Client: The target is 7,8-dihydroneopterin aldolase from the Bacteroidota/Chlorobiota group: MKKSLTKLTIKNLEFYAFHGVKDEEKKLGGRYQMDLELYYDSTNAIANDKLSSALNFEDILYTIAGELSQKNFNLIETLAHQILSVVADNYPILSKAIVRIRKFNIPFKGILDYIETEQYFERD

The starting design is an 81-residue minibinder: MSLEEQFEKIIKEVLEELEKYLENGNYTSPFFIMYGEFLKQLGENAKEFGLNLDEVEKKLEEVMKKFKKALKKVKKKRKKQ

Predicted complex (target, then binder):
């Protein structure tokens, strides 16, 4: 019998921050969106129908929001890596996670909408 | 778009989000705190550039007053625990 992991998705989490290399980016800030896909074995949560046995998305949102508030990075790749690291450290139940970060305030309006980076981790 | 217009656009966007939290009284959300702190820093940055933000300045001051009052209420409740 094949086993599949349960996927929990936090999609289109909007936030504002001062990431970027240029002085204008660091001072003007910009709009960002994040997707987070979280994979875990939900067998115990389903068997017990209890939040304490499940992945608590509200707790995850608090953890992410705290992390997003702490530091500005030059690269959105660095931000993505930091989010994954925090999630991996705080939620050992996770077998895999994927983060996507979109940056909207770019100097070529009308040519493209955003730049996106995607990163993931998998546990052994 | 001028630098002043760019600041005004982002300030207006964040003001709208922050006002939603102020109106519904949701002051303990980390997103409320995030929006307020971002807006505070953005306003300070605009002043450092000497920018004239006439279109949004009064609204920004009004909302930041409410945000500061709301934060004091949150800190007061935490100390009572």
């Amino acid at each position: 019998m094949k086993k599949s992991l349960t996927k929990l998705t936090i999609k289109n989490l909007e936030f504002y921050a001062f990431h970027g290399v240029k002085d204008e980016e660091k001072k003007l800030g910009g709009r960002y969106q994040m997707d987070l896909e979280l994979y875990y074995d939900s067998t115990n949560a389903i068997a017990n129908d209890k939040l304490s046995s499940a992945l608590n998305f509200e707790d995850i949102l608090y953890t992410i929001a705290g992390e997003l508030s702490q530091k500005n990075f030059n690269l959105i790749e660095t931000l993505a890596h930091q989010i994954l690291s925090v999630v991996a450290d705080n939620y050992p139940i996770l077998s895999k996670a994927i983060v996507r970060i979109r940056k909207f305030n770019i100097p070529f309006k009308g040519i493209l909408d955003y730049i996106e980076t995607e990163q993931y981790f998998e546990r052994d | 778009m001028s630098l002043e217009e760019q600041f005004e656009k982002i300030i207006k966007e964040v003001l709208e989000e922050l006002e939603k939290y102020l109106e519904n009284g949701n002051y303990t959300s980390p997103f409320f705190i995030m929006y307020g702190e971002f807006l505070k820093q953005l306003g300070e940055n605009a002043k450092e550039f000497g920018l004239n933000l006439d279109e949004v300045e009064k609204k920004l001051e009004e909302v930041m007053k409410k945000f500061k009052k709301a934060l004091k209420k949150v800190k007061k409740k935490r100390k009572k625990q």

What is the site like?

Consultant: Two binder helices cover a hydrophobic stretch around target Tyr16, Phe18 and Leu28, bordered by charged Glu14, Glu24 and Lys27. All structures and outcomes here are computed, not measured.

Client: What does the first substitution, E17K, do?

Consultant: Predicted affinity increases. On helix 1, binder Glu17 sits near target Glu14, and lysine turns that likely repulsion into a salt bridge while also touching target Tyr16. This becomes the incumbent, the design later steps build on and are compared with.

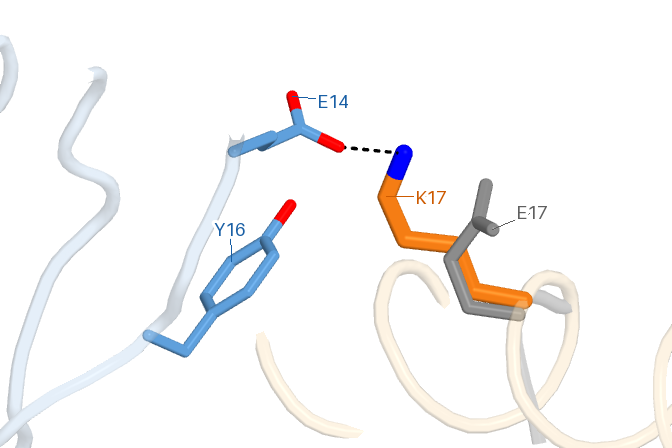
E17K beside target Glu14 and Tyr16, with the old side chain gray, the new one orange and target residues blue. In every panel, a dashed line is a polar contact in that particular model; the description keeps to bonds found in a majority of the models.

Client: And V14F with F38L?

Consultant: Predicted affinity decreases sharply. Binder Val14 and Phe38 both touch target Tyr16 in the incumbent, but the variant has no reliable placement, so its contacts cannot tell us which substitution matters.

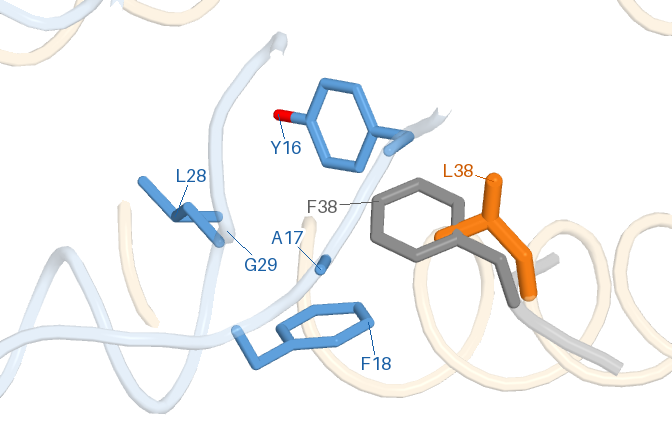
F38L among target Tyr16, Ala17, Phe18 and Gly29.

Client: What about Q6K and L15V?

Consultant: They increase predicted affinity, and both carry forward. Binder Lys6 keeps glutamine's contact with target Leu28 and adds a salt bridge to Glu24. Position 15 makes no lasting target contact either way, so the bridge is a plausible cause, though not an isolated one.

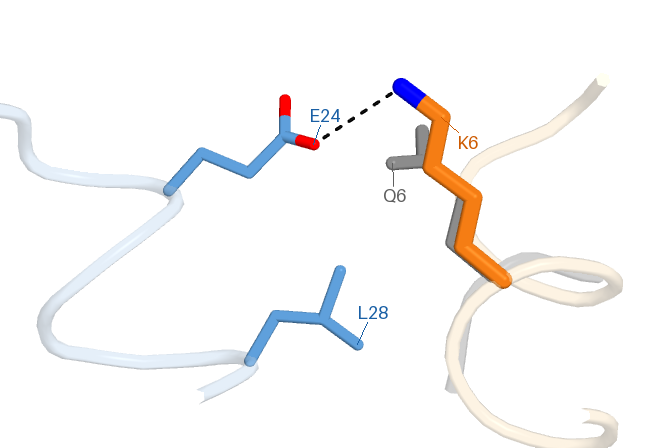
Q6K with target Glu24 and Leu28.

Client: Suppose the next step is K6F with K17Y.

Consultant: There is a large decrease in predicted affinity, with no dependable bound structure. Neither aromatic residue can replace a lysine's salt bridge to target Glu24 or Glu14, which may explain it.

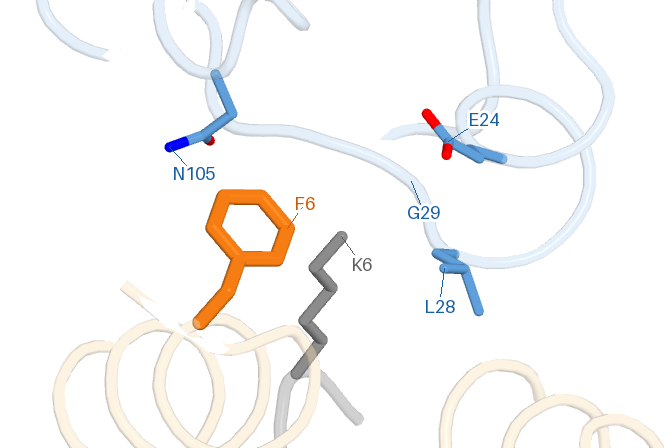
K6F near target Glu24 and Leu28.

Client: How does F31N fare, on helix 2?

Consultant: Predicted affinity is about the same, so the incumbent stays. Binder Phe31 rests against target Leu13, Leu61 and Ala65, whereas asparagine hydrogen-bonds to the Glu14 backbone. That bond and small gains elsewhere may offset the lost packing.

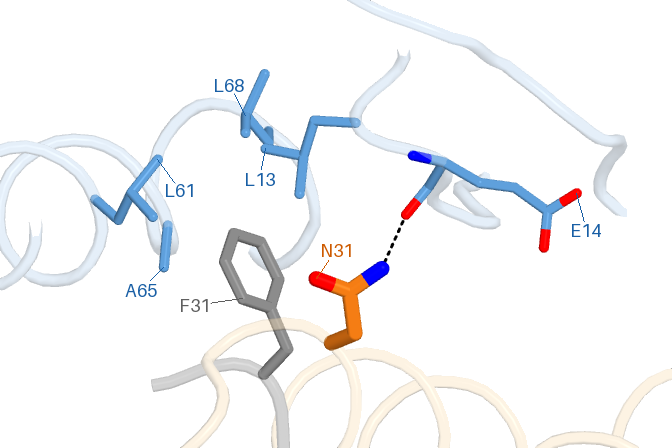
F31N with target Leu13, Glu14, Leu61 and Ala65.

Client: And Q41E plus N45Q?

Consultant: The pair greatly decreases predicted affinity. Position 41 still touches target Phe18, but the longer Gln45 loses asparagine's hydrogen bond to the target Lys27 backbone, and binder Glu48 loses its salt bridge to that lysine. Either substitution could contribute.

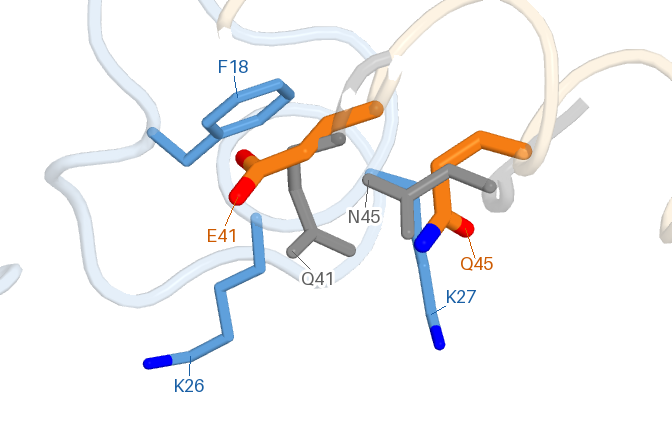
Q41E and N45Q near target Phe18 and Lys27.

Client: What happens with K6L and E48K?

Consultant: Predicted affinity decreases steeply. Binder Leu6 still meets target Leu28, but the salt bridges to target Glu24 and Lys27 both disappear, and binder Lys48 finds no steady partner. Lost charge pairing is the likely cost.

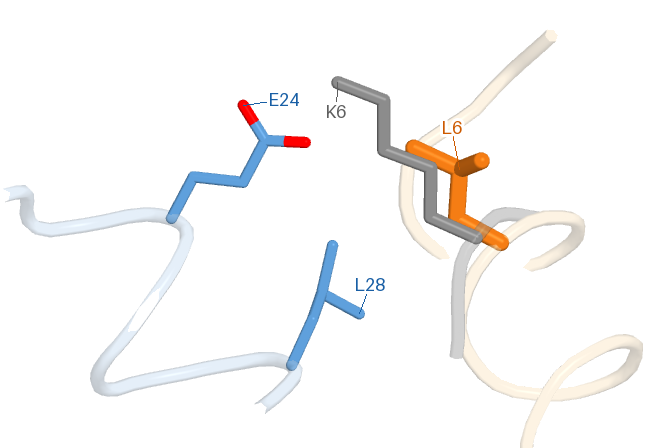
K6L beside target Glu24 and Leu28.

Client: And M34F together with F38V?

Consultant: Again, predicted affinity decreases greatly. Binder Phe34 keeps target Phe15 and adds Leu68, but the small Val38 reaches only Tyr16 and Phe18, giving up Ala17 and Gly29. Extra bulk at 34 apparently cannot replace the ring at 38.

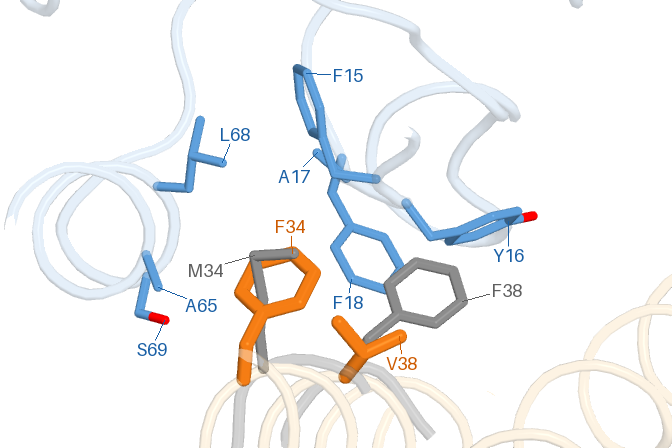
M34F and F38V with target Phe15, Tyr16, Phe18 and Leu68.

Client: What does Q41K do alone?

Consultant: It leaves predicted affinity essentially unchanged and is not adopted. Lysine lies against target Phe18 as glutamine does, suggesting that this contact does not need the amide.

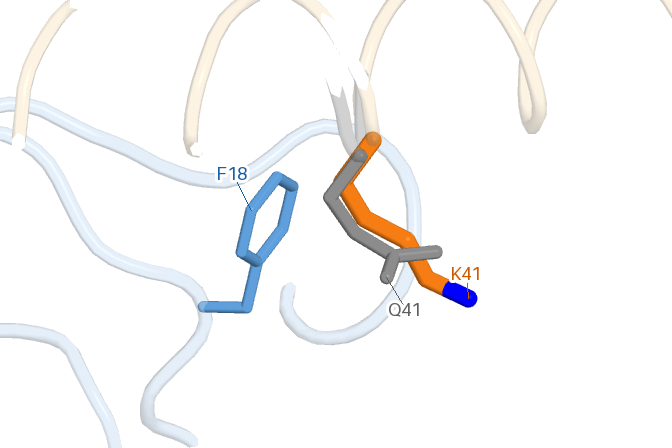
Q41K beside target Phe18.

Client: And N45F?

Consultant: Predicted affinity decreases markedly, and no convincing complex emerges. A phenyl ring cannot make binder Asn45's hydrogen bond to the target Lys27 backbone, and it may also be too bulky there.

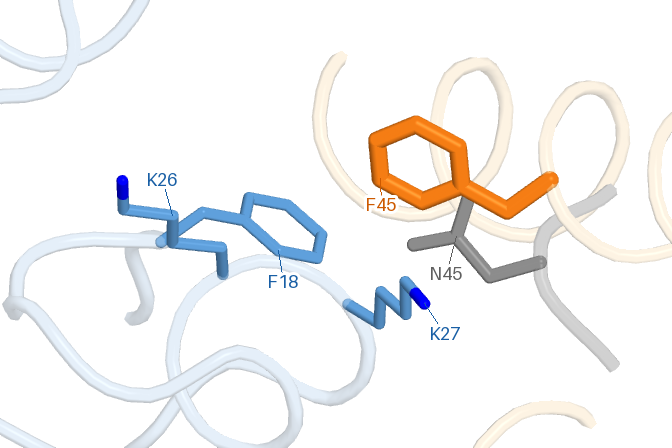
N45F near target Phe18, Lys26 and Lys27.

Client: How about P30L with N45Q?

Consultant: This step brings a large decrease in predicted affinity. Binder Leu30 trades proline's contact with target Ala65 for Leu61 and adds a backbone hydrogen bond to Tyr62, but neighbouring binder Phe31 loses its hydrophobic contacts. Gln45 keeps the bond to target Lys27 this time. Helix 2 may sit differently, but the cause is unresolved.

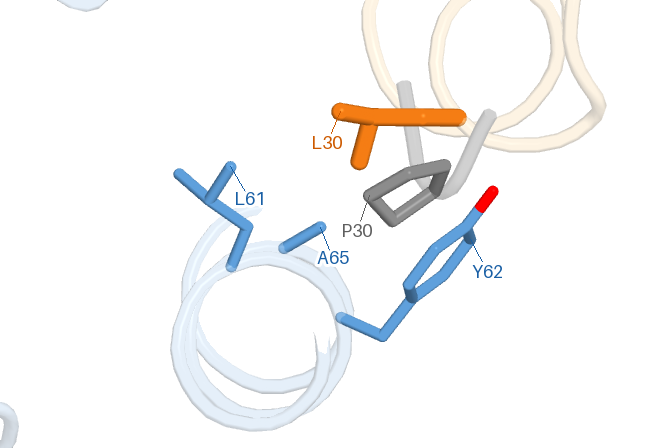
P30L with target Leu61, Tyr62 and Ala65.

Client: What if K6L comes with I33A?

Consultant: Predicted affinity decreases. Position 33 has no stable target contact before or after, while Leu6 forfeits the bridge to target Glu24 and binder Ile10 leaves target Tyr16. That fits a role for the positive charge, though I33A could matter too.

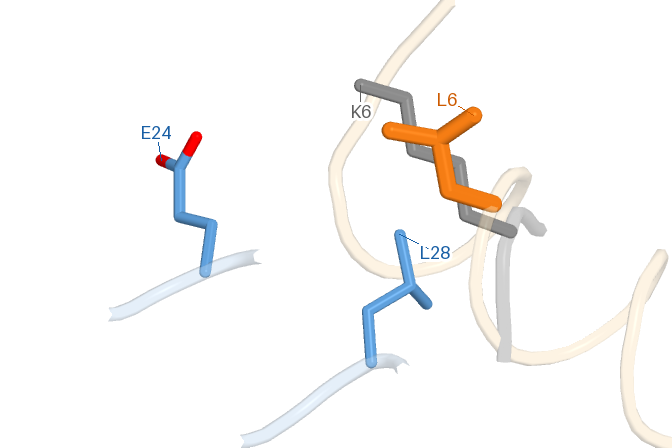
K6L with target Glu24 and Leu28.

Client: And E13D with L42K?

Consultant: Together they decrease predicted affinity sharply. The shorter binder Asp13 only grazes target Tyr16, losing glutamate's hydrogen bond. Lys42 bonds to the target Leu28 backbone but gives up leucine's packing with Phe18 and Leu28, a patch probably ill suited to a charge.

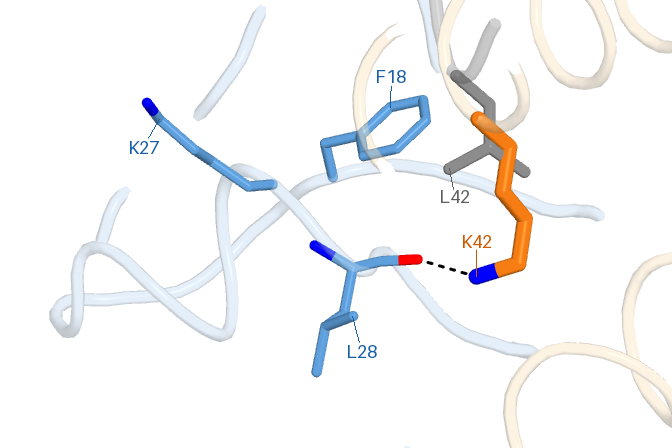
L42K near target Phe18, Lys27 and Leu28.

Client: What is the effect of F49V?

Consultant: Predicted affinity holds about level, and the incumbent remains. Valine still touches target Lys27, so the ring seems dispensable here.

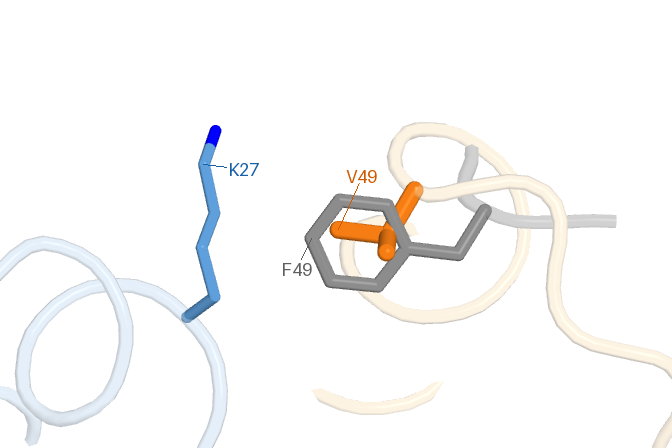
F49V beside target Lys27.

Client: And I10R plus M34L?

Consultant: There is no clear change in predicted affinity, so neither is kept. Binder Arg10 retains target Tyr16 and Leu28 and adds hydrogen bonds to the Leu28 and Gly29 backbones. Position 34 moves from target Phe15 to Ala65, Leu68 and Ser69. The added contacts bring no evident net gain.

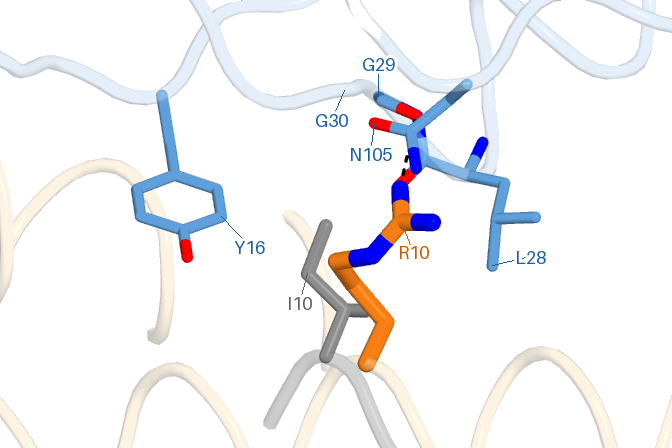
I10R with target Tyr16, Leu28 and Gly29.

Client: What about F38L by itself?

Consultant: Predicted affinity decreases greatly, and the binder cannot be placed with confidence. Its Phe38 spans target Tyr16, Ala17, Phe18 and Gly29. Leucine is hydrophobic too, so this isolated substitution suggests that the ring's size and flat shape matter.

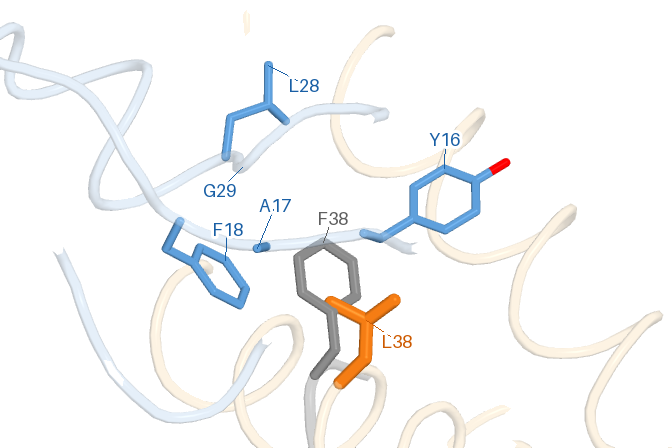
F38L with target Tyr16, Ala17, Phe18 and Gly29.

Client: And I10M with Y35L?

Consultant: Predicted affinity increases, making this the incumbent. Binder Met10 keeps target Tyr16 and exchanges Leu28 for Gly30, while Leu35 touches Tyr16 as tyrosine does. Binder Glu13 also gains a salt bridge to target Arg31. The fit around Tyr16 may improve, but neither substitution can take sole credit.

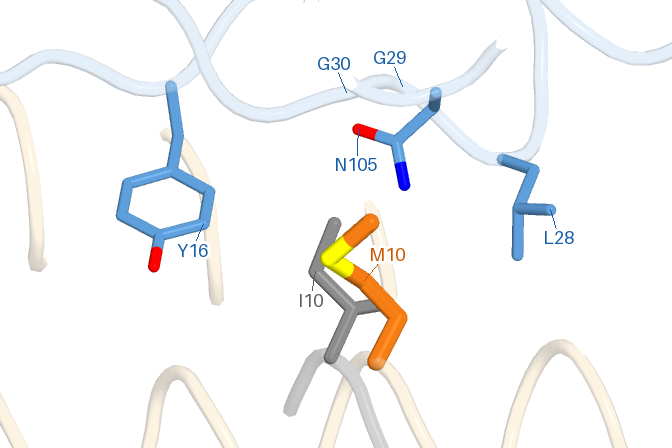
I10M with target Tyr16, Leu28 and Gly30.

Client: Which design comes out best overall?

Consultant: The one carrying Q6K, I10M, L15V, E17K and Y35L, with predicted affinity far above the start: MSLEEKFEKMIKEVVEKLEKYLENGNYTSPFFIMLGEFLKQLGENAKEFGLNLDEVEKKLEEVMKKFKKALKKVKKKRKKQ

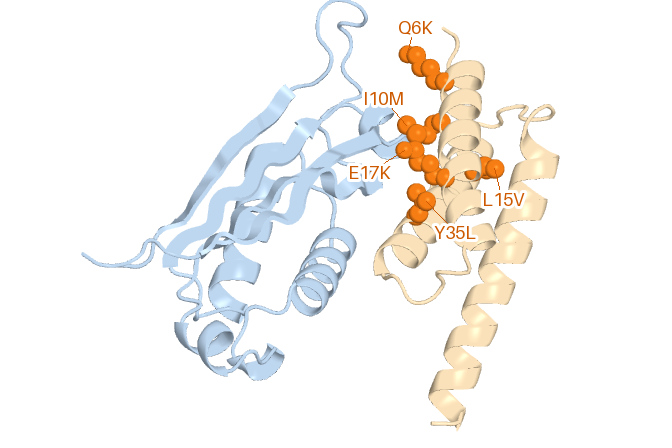
The final complex, with the target pale blue, the binder pale orange and side chains that differ from the start as orange spheres.

Client: So what does this target want from a binder?

Consultant: The predictions favor a hydrophobic centre, with binder Phe38 across target Tyr16 and Phe18, Leu42 beside Phe18 and Leu28, and Met10 and Leu35 against Tyr16. Around it they favor complementary charges: binder Lys17, Lys6, Glu48 and Glu13 facing target Glu14, Glu24, Lys27 and Arg31, respectively. Compact, polar Asn45 suits the target Lys27 backbone. The evidence is cleanest for binder positions 17, 38 and 45, each changed alone, while 31, 41 and 49 tolerate the single substitutions tried.

They disfavor shrinking binder Phe38, enlarging Asn45 and, judging from paired substitutions, charging position 42 or removing the flanking salt bridges.